The target is U6 snRNA-associated Sm-like protein LSm5.

Target sequence: MSSTILPLELIDRCIGSRIWVIMKTGREFTGKLLGFDDYVNMVLEDVTEFETTAEGQKVTNLKQTLLNGNQICMLVPGGNGPDP

Starting antibody Fv, with heavy (HC) and light (LC) chains each numbered sequentially: VH: EVQLVQSGAEVKKPGESLKISCKGSGYISTYVYFGWVRQMPGKGLEWMGYIFLYLLGTRYSEKFKVQVTISADKSISTAYLQWSSLKASDTAMYYCARADRGTDAGHALDVWGQGTLVTVSS VL: DIVMTQTPLSLSVTPGQPASISCRSSQSLIPFFGTNALHWYLQKPGQSPQLLIYEASNRFSGVPDRFSGSGSGTDFTLKISRVEAEDVGVYYCMQVYGIPHTFGQGTKVEIK

The two are predicted to dock like this:
Amino acid sequence: MSSTILPLELIDRCIGSRIWVIMKTGREFTGKLLGFDDYVNMVLEDVTEFETTAEGQKVTNLKQTLLNGNQICMLVPGGNGPDP
Amino acid sequence: EVQLVQSGAEVKKPGESLKISCKGSGYISTYVYFGWVRQMPGKGLEWMGYIFLYLLGTRYSEKFKVQVTISADKSISTAYLQWSSLKASDTAMYYCARADRGTDAGHALDVWGQGTLVTVSS
Amino acid sequence: DIVMTQTPLSLSVTPGQPASISCRSSQSLIPFFGTNALHWYLQKPGQSPQLLIYEASNRFSGVPDRFSGSGSGTDFTLKISRVEAEDVGVYYCMQVYGIPHTFGQGTKVEIK
């Protein structure tokens, strides 16, 4: 048996706080978690998207976005995204 | 000004089903949470669960998870609390309340409905 | 489940005197990068609960400044500097740090 916090309990604690989400595609997002469902689909606001391209990192700002839970690789509570 | 208007009082018998409603009026953000709170006669407040209106994601107190279903219709900003088989011990006042992540009070239940009294007696 | 323990459970106060209500949680309510996930509500006789204090210390809109909240972690206090007749009712603390969210048992405040 794992002695760690279950994944959903961790996400519950992040509602209303900033998170850093790393997608299976390599795209990364930071934003304030507004809510999620049983499939860990997530609504974020005040979002910054980071995409690695051949010409370097592309940064895009969005008012809000919906992230598909099945495409999420990693969640980082309180993260500000890739290192400055 | 946001108001939550709940459906009227119910008198039911054990074994009957029931669905009560909570409708938001005024501006209701789709990022709102509707929570349900039970108050048994002469007792304190008990959190039952919530629904995140935009995605319809629900979280329950384990105590109530098997006993009730929380649902919503986001097109009319309405949350529901439903029993498939009422028991006499379900006699209580049921409040709905909202938390709106777009406000300073984001996690707090800042608007409450008037309550729905449910009486279950044989 | 996070247990919230209020003391006292009942309080009889002479009008104009201060009142103090304690709320203790079974575990710390400080999230990773947030504030204390603890709120205070008042249920006046025959009414729905109403929000008084959010995140331990912030007065909700329209709440008189005689109400104040303090505390962090596991120990929280609601103070009423001068109790008035309209302050009668049952006061509840509530944690929203963990699922399920939980209330304290309530503190009934009466005049006299």

Nothing here is measured: all structures and outcomes are computed predictions.

## Step 1: HC R59W

In the starting design, which is the first template, HC R59 in CDR-H2 lies against target D12 and forms a salt bridge with it. Bottom line on R59W: far poorer predicted binding. The variant cannot be placed reliably on the target, so its contacts are unknown. Tryptophan removes the charge that complements D12 and adds a bulky ring, and either could be responsible.

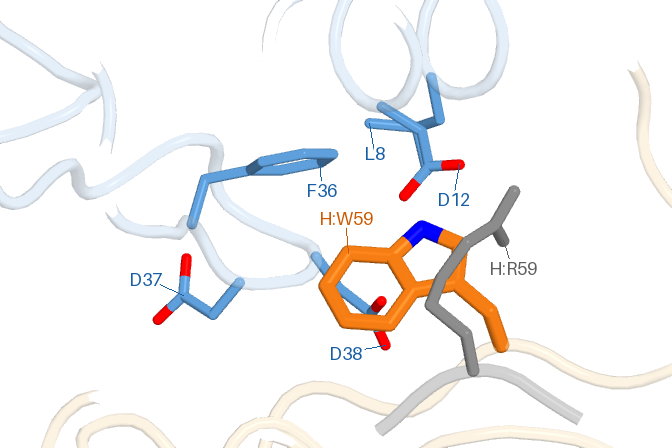
HC R59W, with the old side chain in gray, the new one in orange and target L8, D12, F36, D37 and D38 in blue. Each close-up shows one of several predicted models, with close polar atoms joined by dashes; the text goes by what most predictions agree on, which may be fewer bonds.

## Step 2: HC T58R

HC T58 in CDR-H2 only grazes target D38. The T58R variant is predicted to keep about the same affinity. Arginine also stays at the fringe of D38 and forms no salt bridge, probably because this side chain is poorly placed to reach the acid. The template keeps threonine.

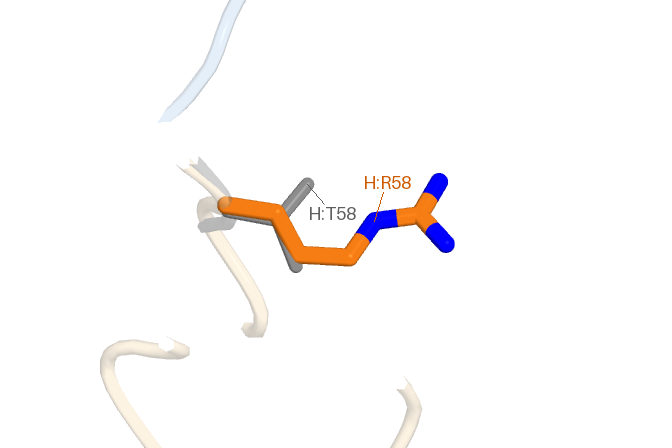
HC T58R, with no target residue close enough to be drawn.

## Step 3: HC R101P

HC R101 in CDR-H3 rests against target I15 and L34. Introducing R101P increases the predicted affinity, and the variant becomes the template. Proline keeps both contacts, and its backbone forms a hydrogen bond to target K32. Elsewhere, HC Y50 gains a hydrogen bond to target D12, while HC Y33 loses one to the backbone of target L34. A compact, uncharged ring plausibly suits this hydrophobic patch better than arginine, and it may also stiffen the loop.

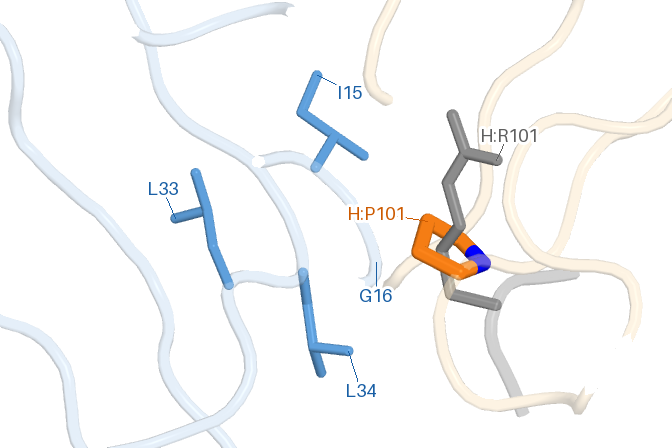
HC R101P with target I15, G16, L33 and L34.

## Step 4: HC L55V

HC L55 in CDR-H2 nestles against target F36, N41 and L66. Bottom line on L55V: much weaker modelled binding, so leucine stays. Valine touches F36 and D37 but no longer reaches N41 or L66. HC P101 also loses contact with target I15, although HC Y33 regains its hydrogen bond. The shorter, beta-branched side chain seems unable to fill the space that leucine occupies on these strands.

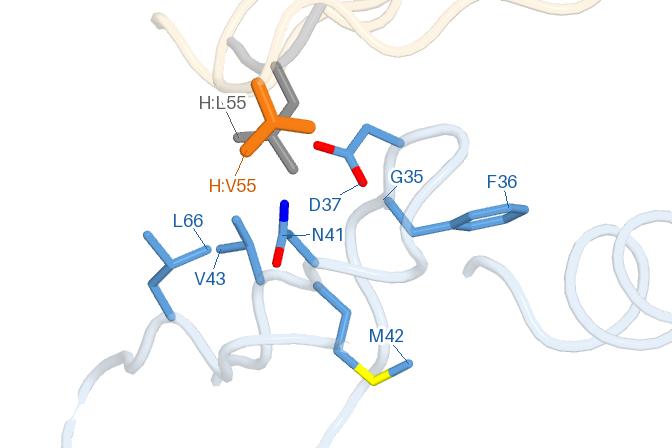
HC L55V with target residues including F36, D37, N41 and L66.

## Step 5: HC Y31F

HC Y31 in CDR-H1 lies across target L34, V43 and Q64. The Y31F variant roughly keeps its computed affinity and is not carried forward. Phenylalanine meets the same residues, which suggests that the tyrosine hydroxyl adds little in this template.

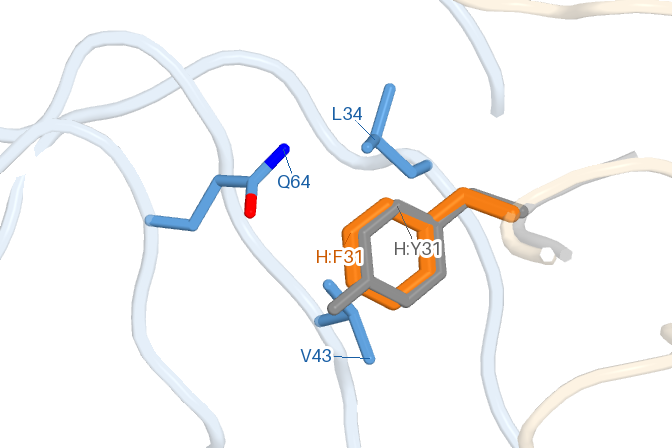
HC Y31F with target L34, V43 and Q64.

## Step 6: HC G102R

HC G102 in CDR-H3 forms a hydrogen bond to target K32 through its backbone. Introducing G102R leaves the predicted affinity about the same, and the template is unchanged. In place of that bond, arginine contacts target L34 and makes a salt bridge with E45. HC Y33 recovers its hydrogen bond, but HC R59 loses its salt bridge with target D12. The gains and losses may simply cancel, so a new ion pair has to be judged alongside the rest of the interface.

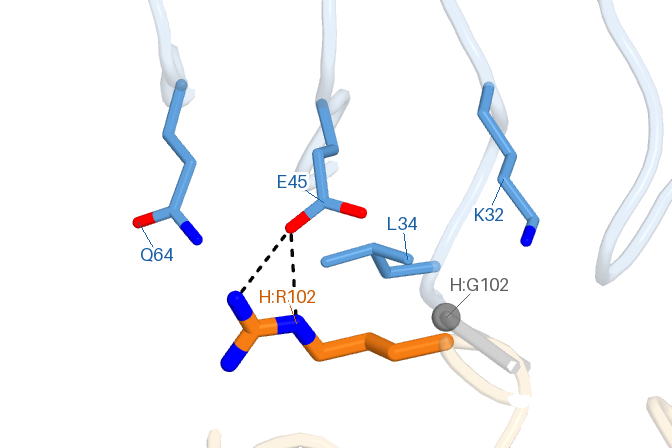
HC G102R with target K32, L34, E45 and Q64.

## Step 7: HC Y54F

HC Y54 in CDR-H2 leans on target V43. Bottom line on Y54F: predicted binding is essentially unaffected, and tyrosine stays. Phenylalanine preserves the contact, so the ring is probably what matters against this nonpolar valine.

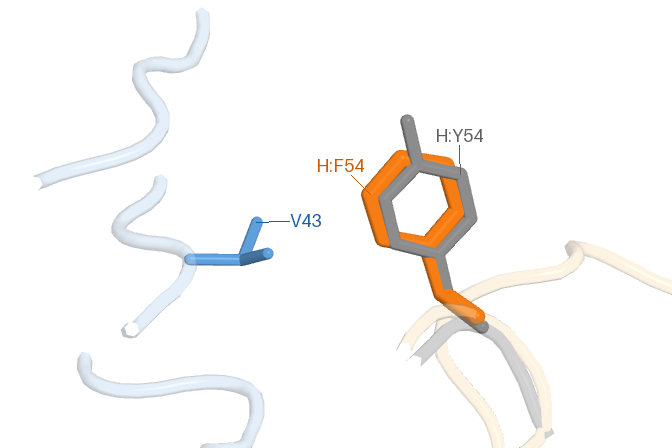
HC Y54F with target V43.

## Step 8: LC I99H

LC I99 in CDR-L3 makes only glancing contact with target E9 and D12. The I99H variant is expected to bind about as well as the template, which is retained. Histidine settles against E9, and HC Y50 gains packing against D12. These contacts along the acidic face of the helix may be too exposed to solvent to add much.

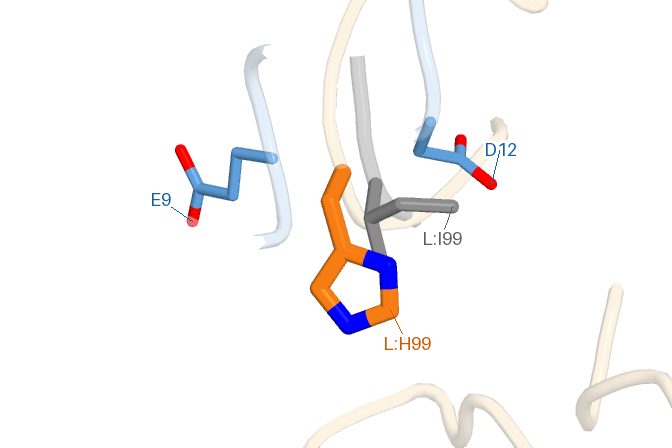
LC I99H with target E9 and D12.

## Step 9: LC F32I

LC F32 in CDR-L1 touches target L10, C14 and P77. Introducing F32I makes no clear difference to the modelled affinity, and phenylalanine stays. Isoleucine holds no consistent contact with the target. The contacts alone do not explain why this loss is tolerated, though the patch may contribute little.

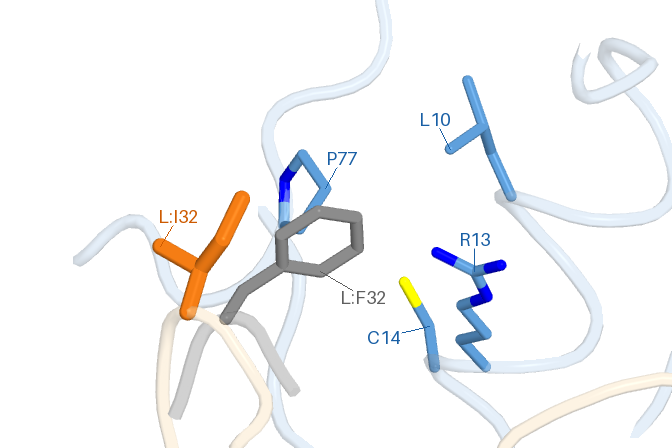
LC F32I with target L10, R13, C14 and P77.

## Step 10: HC G57K

HC G57 in CDR-H2 brushes target F36 and D37. Bottom line on G57K: a large drop in predicted binding, so the mutation is set aside. The modelled complex is too uncertain to show new contacts. Although lysine could in principle pair with the nearby aspartates, there may be no room for it, or the loop may need a backbone conformation that favors glycine.

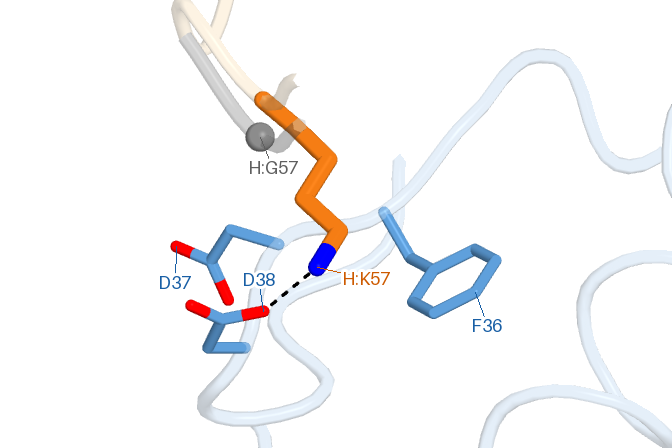
HC G57K with target F36, D37 and D38.

## Step 11: HC Y31L

The template still has HC Y31 against target L34, V43 and Q64. The Y31L variant gains predicted affinity, making HC Y31L+R101P the template. Leucine keeps L34 and V43 and gives up Q64. HC Y33 regains its hydrogen bond to the L34 backbone, while HC P101 loses contact with target I15. Since phenylalanine is neutral here, the benefit probably comes from shape more than from removing the hydroxyl: a smaller aliphatic side chain may fit the two aliphatic target residues better.

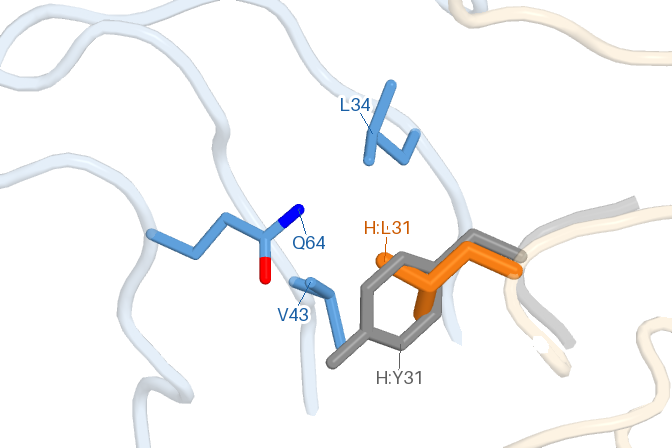
HC Y31L with target L34, V43 and Q64.

## Step 12: HC G102S

In this template, HC G102 only skims target K32, L34 and E45. Introducing G102S leaves the computed affinity about where it is, and glycine is kept. Serine makes the same faint contacts, while LC I99 comes to rest against target D12. A small polar side chain appears to fit without finding a useful partner.

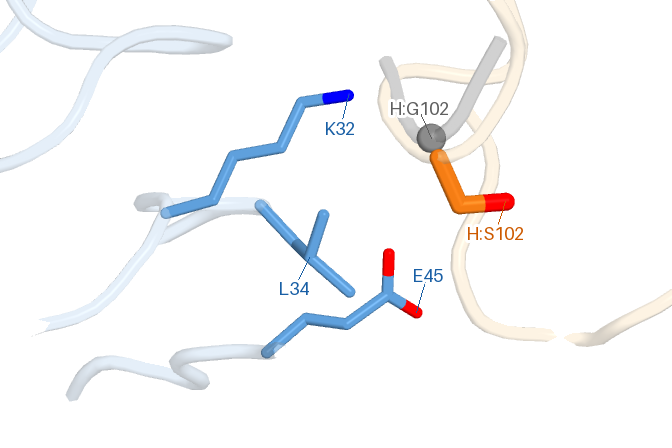
HC G102S with target K32, L34 and E45.

## Step 13: HC G102M

Methionine next replaces the same HC G102, at the edge of target K32, L34 and E45. Bottom line on G102M: poorer predicted binding, and the template stands. Methionine contacts L34, and both HC R59 and LC I99 gain packing against target D12, but LC Y97 loses a hydrogen bond to target R13. A long side chain here may carry a cost that serine avoids and that arginine offsets by pairing with E45. That reading is tentative, since the arginine variant comes from an earlier template.

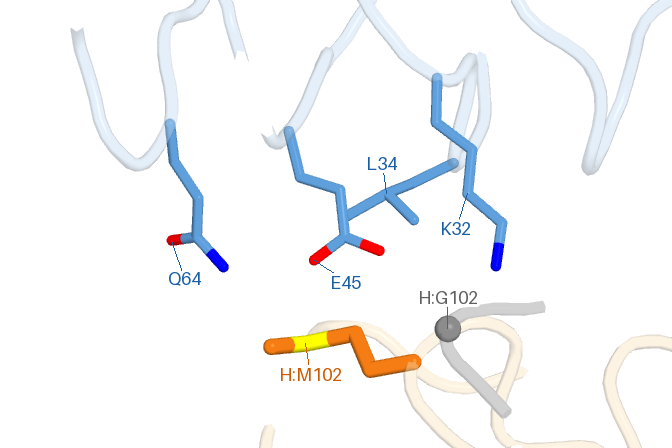
HC G102M with target K32, L34, E45 and Q64.

## Step 14: HC H107L

HC H107 in CDR-H3 sits against target I15 and forms a hydrogen bond to its backbone. The H107L variant gains a great deal of predicted affinity, and HC Y31L+R101P+H107L becomes the template. Leucine keeps the I15 contact without the hydrogen bond. LC I99 gains contact with target D12, and HC P101 loses its backbone bond to target K32. The contacts do not readily account for so large a gain. Leucine may be a better nonpolar match for I15, and cheaper to bury than histidine.

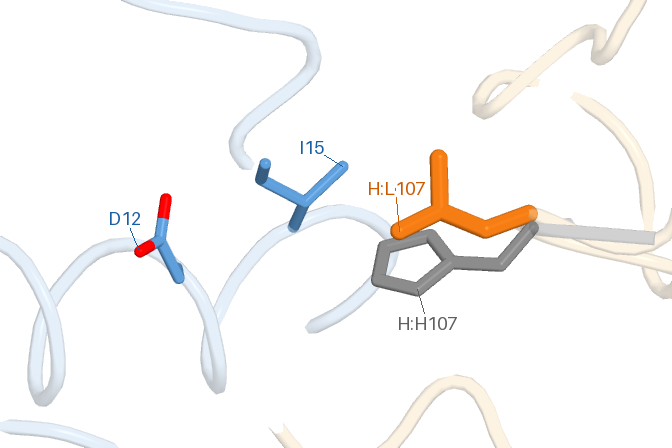
HC H107L with target D12 and I15.

## Step 15: HC F52M

HC F52 in CDR-H2 covers target L34, G35 and V43. Introducing F52M sharply decreases the predicted affinity, so phenylalanine stays. Methionine retains L34 and G35 but misses V43, and nearby HC L55 loses target N41 and L66. The flat, rigid ring probably suits the surface left open by G35 and helps hold L55 in position.

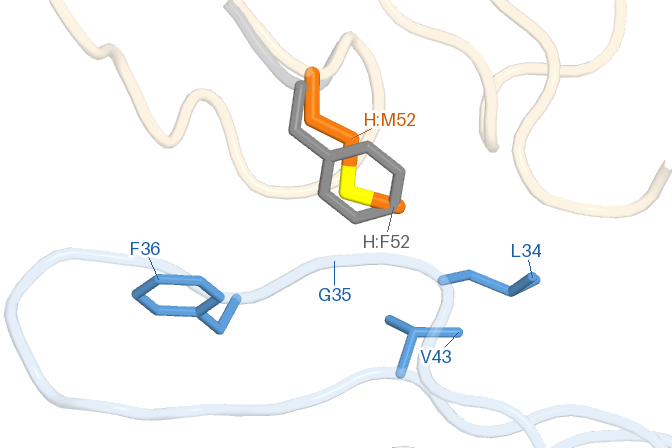
HC F52M with target L34, G35, F36 and V43.

## Step 16: LC F33Y

LC F33 in CDR-L1 lies against target P77 and G78. Bottom line on F33Y: no appreciable change in predicted binding, and none to the template. Tyrosine makes the same contacts, and its hydroxyl apparently finds no partner on the target.

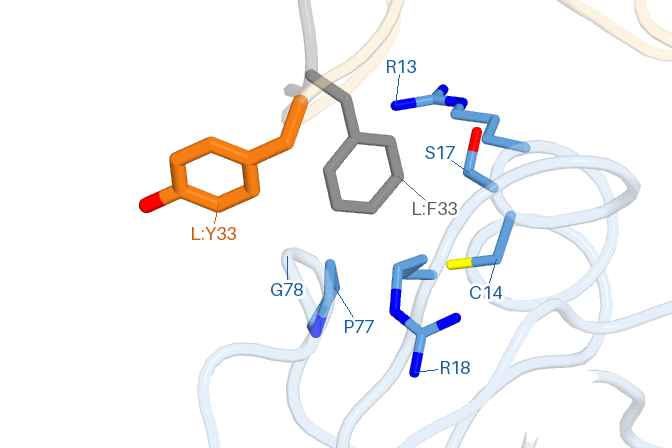
LC F33Y with target R13, C14, S17, R18, P77 and G78.

## The final design

The best design in the series is HC Y31L+R101P+H107L. It is predicted to bind far better than the start, and its interface is modelled with confidence.

Final sequence: VH: EVQLVQSGAEVKKPGESLKISCKGSGYISTLVYFGWVRQMPGKGLEWMGYIFLYLLGTRYSEKFKVQVTISADKSISTAYLQWSSLKASDTAMYYCARADPGTDAGLALDVWGQGTLVTVSS VL: DIVMTQTPLSLSVTPGQPASISCRSSQSLIPFFGTNALHWYLQKPGQSPQLLIYEASNRFSGVPDRFSGSGSGTDFTLKISRVEAEDVGVYYCMQVYGIPHTFGQGTKVEIK

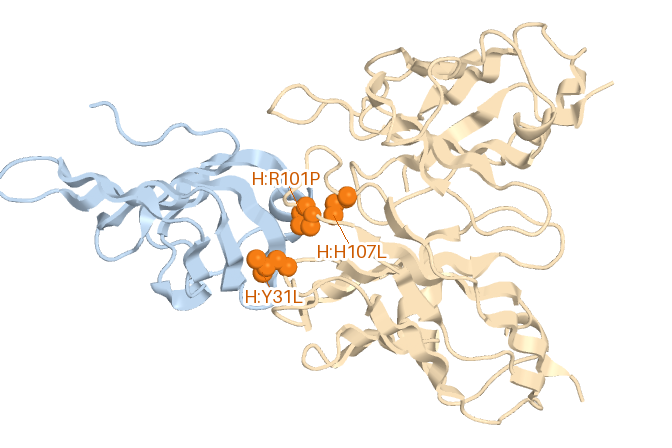
The whole final complex, with the target in pale blue, the binder in pale orange and the side chains changed by HC Y31L+R101P+H107L as orange spheres.

## What LSm5 wants from a binder

The predictions favor a hydrophobic core built on CDR-H2: an aromatic ring at HC 52 over target L34, G35 and V43, and leucine at HC 55 reaching F36, N41 and L66. Around it they favor compact nonpolar residues, with leucine at HC 31 against target L34 and V43, and proline at HC 101 against L34. Leucine at HC 107, against target I15, gives the largest predicted gain.

Polar contacts complete the modelled interface. HC R59 pairs with target D12, HC Y33 bonds to the backbone of target L34, and the backbone of HC G102 bonds to target K32. Arginine is worth keeping at HC 59, although G102R suggests that its salt bridge can be traded for other contacts.

The predictions argue against tryptophan at HC 59, lysine in place of HC G57, valine at HC 55, and methionine at HC 52 or HC 102. The mutations at HC 54, HC 58, LC 32, LC 33 and LC 99 are about neutral, so these positions look more tolerant, though each is sampled only once. Adding positive charge near the target's acidic residues brings no predicted benefit in these steps, whereas every predicted gain comes from a nonpolar side chain at target I15 or L34.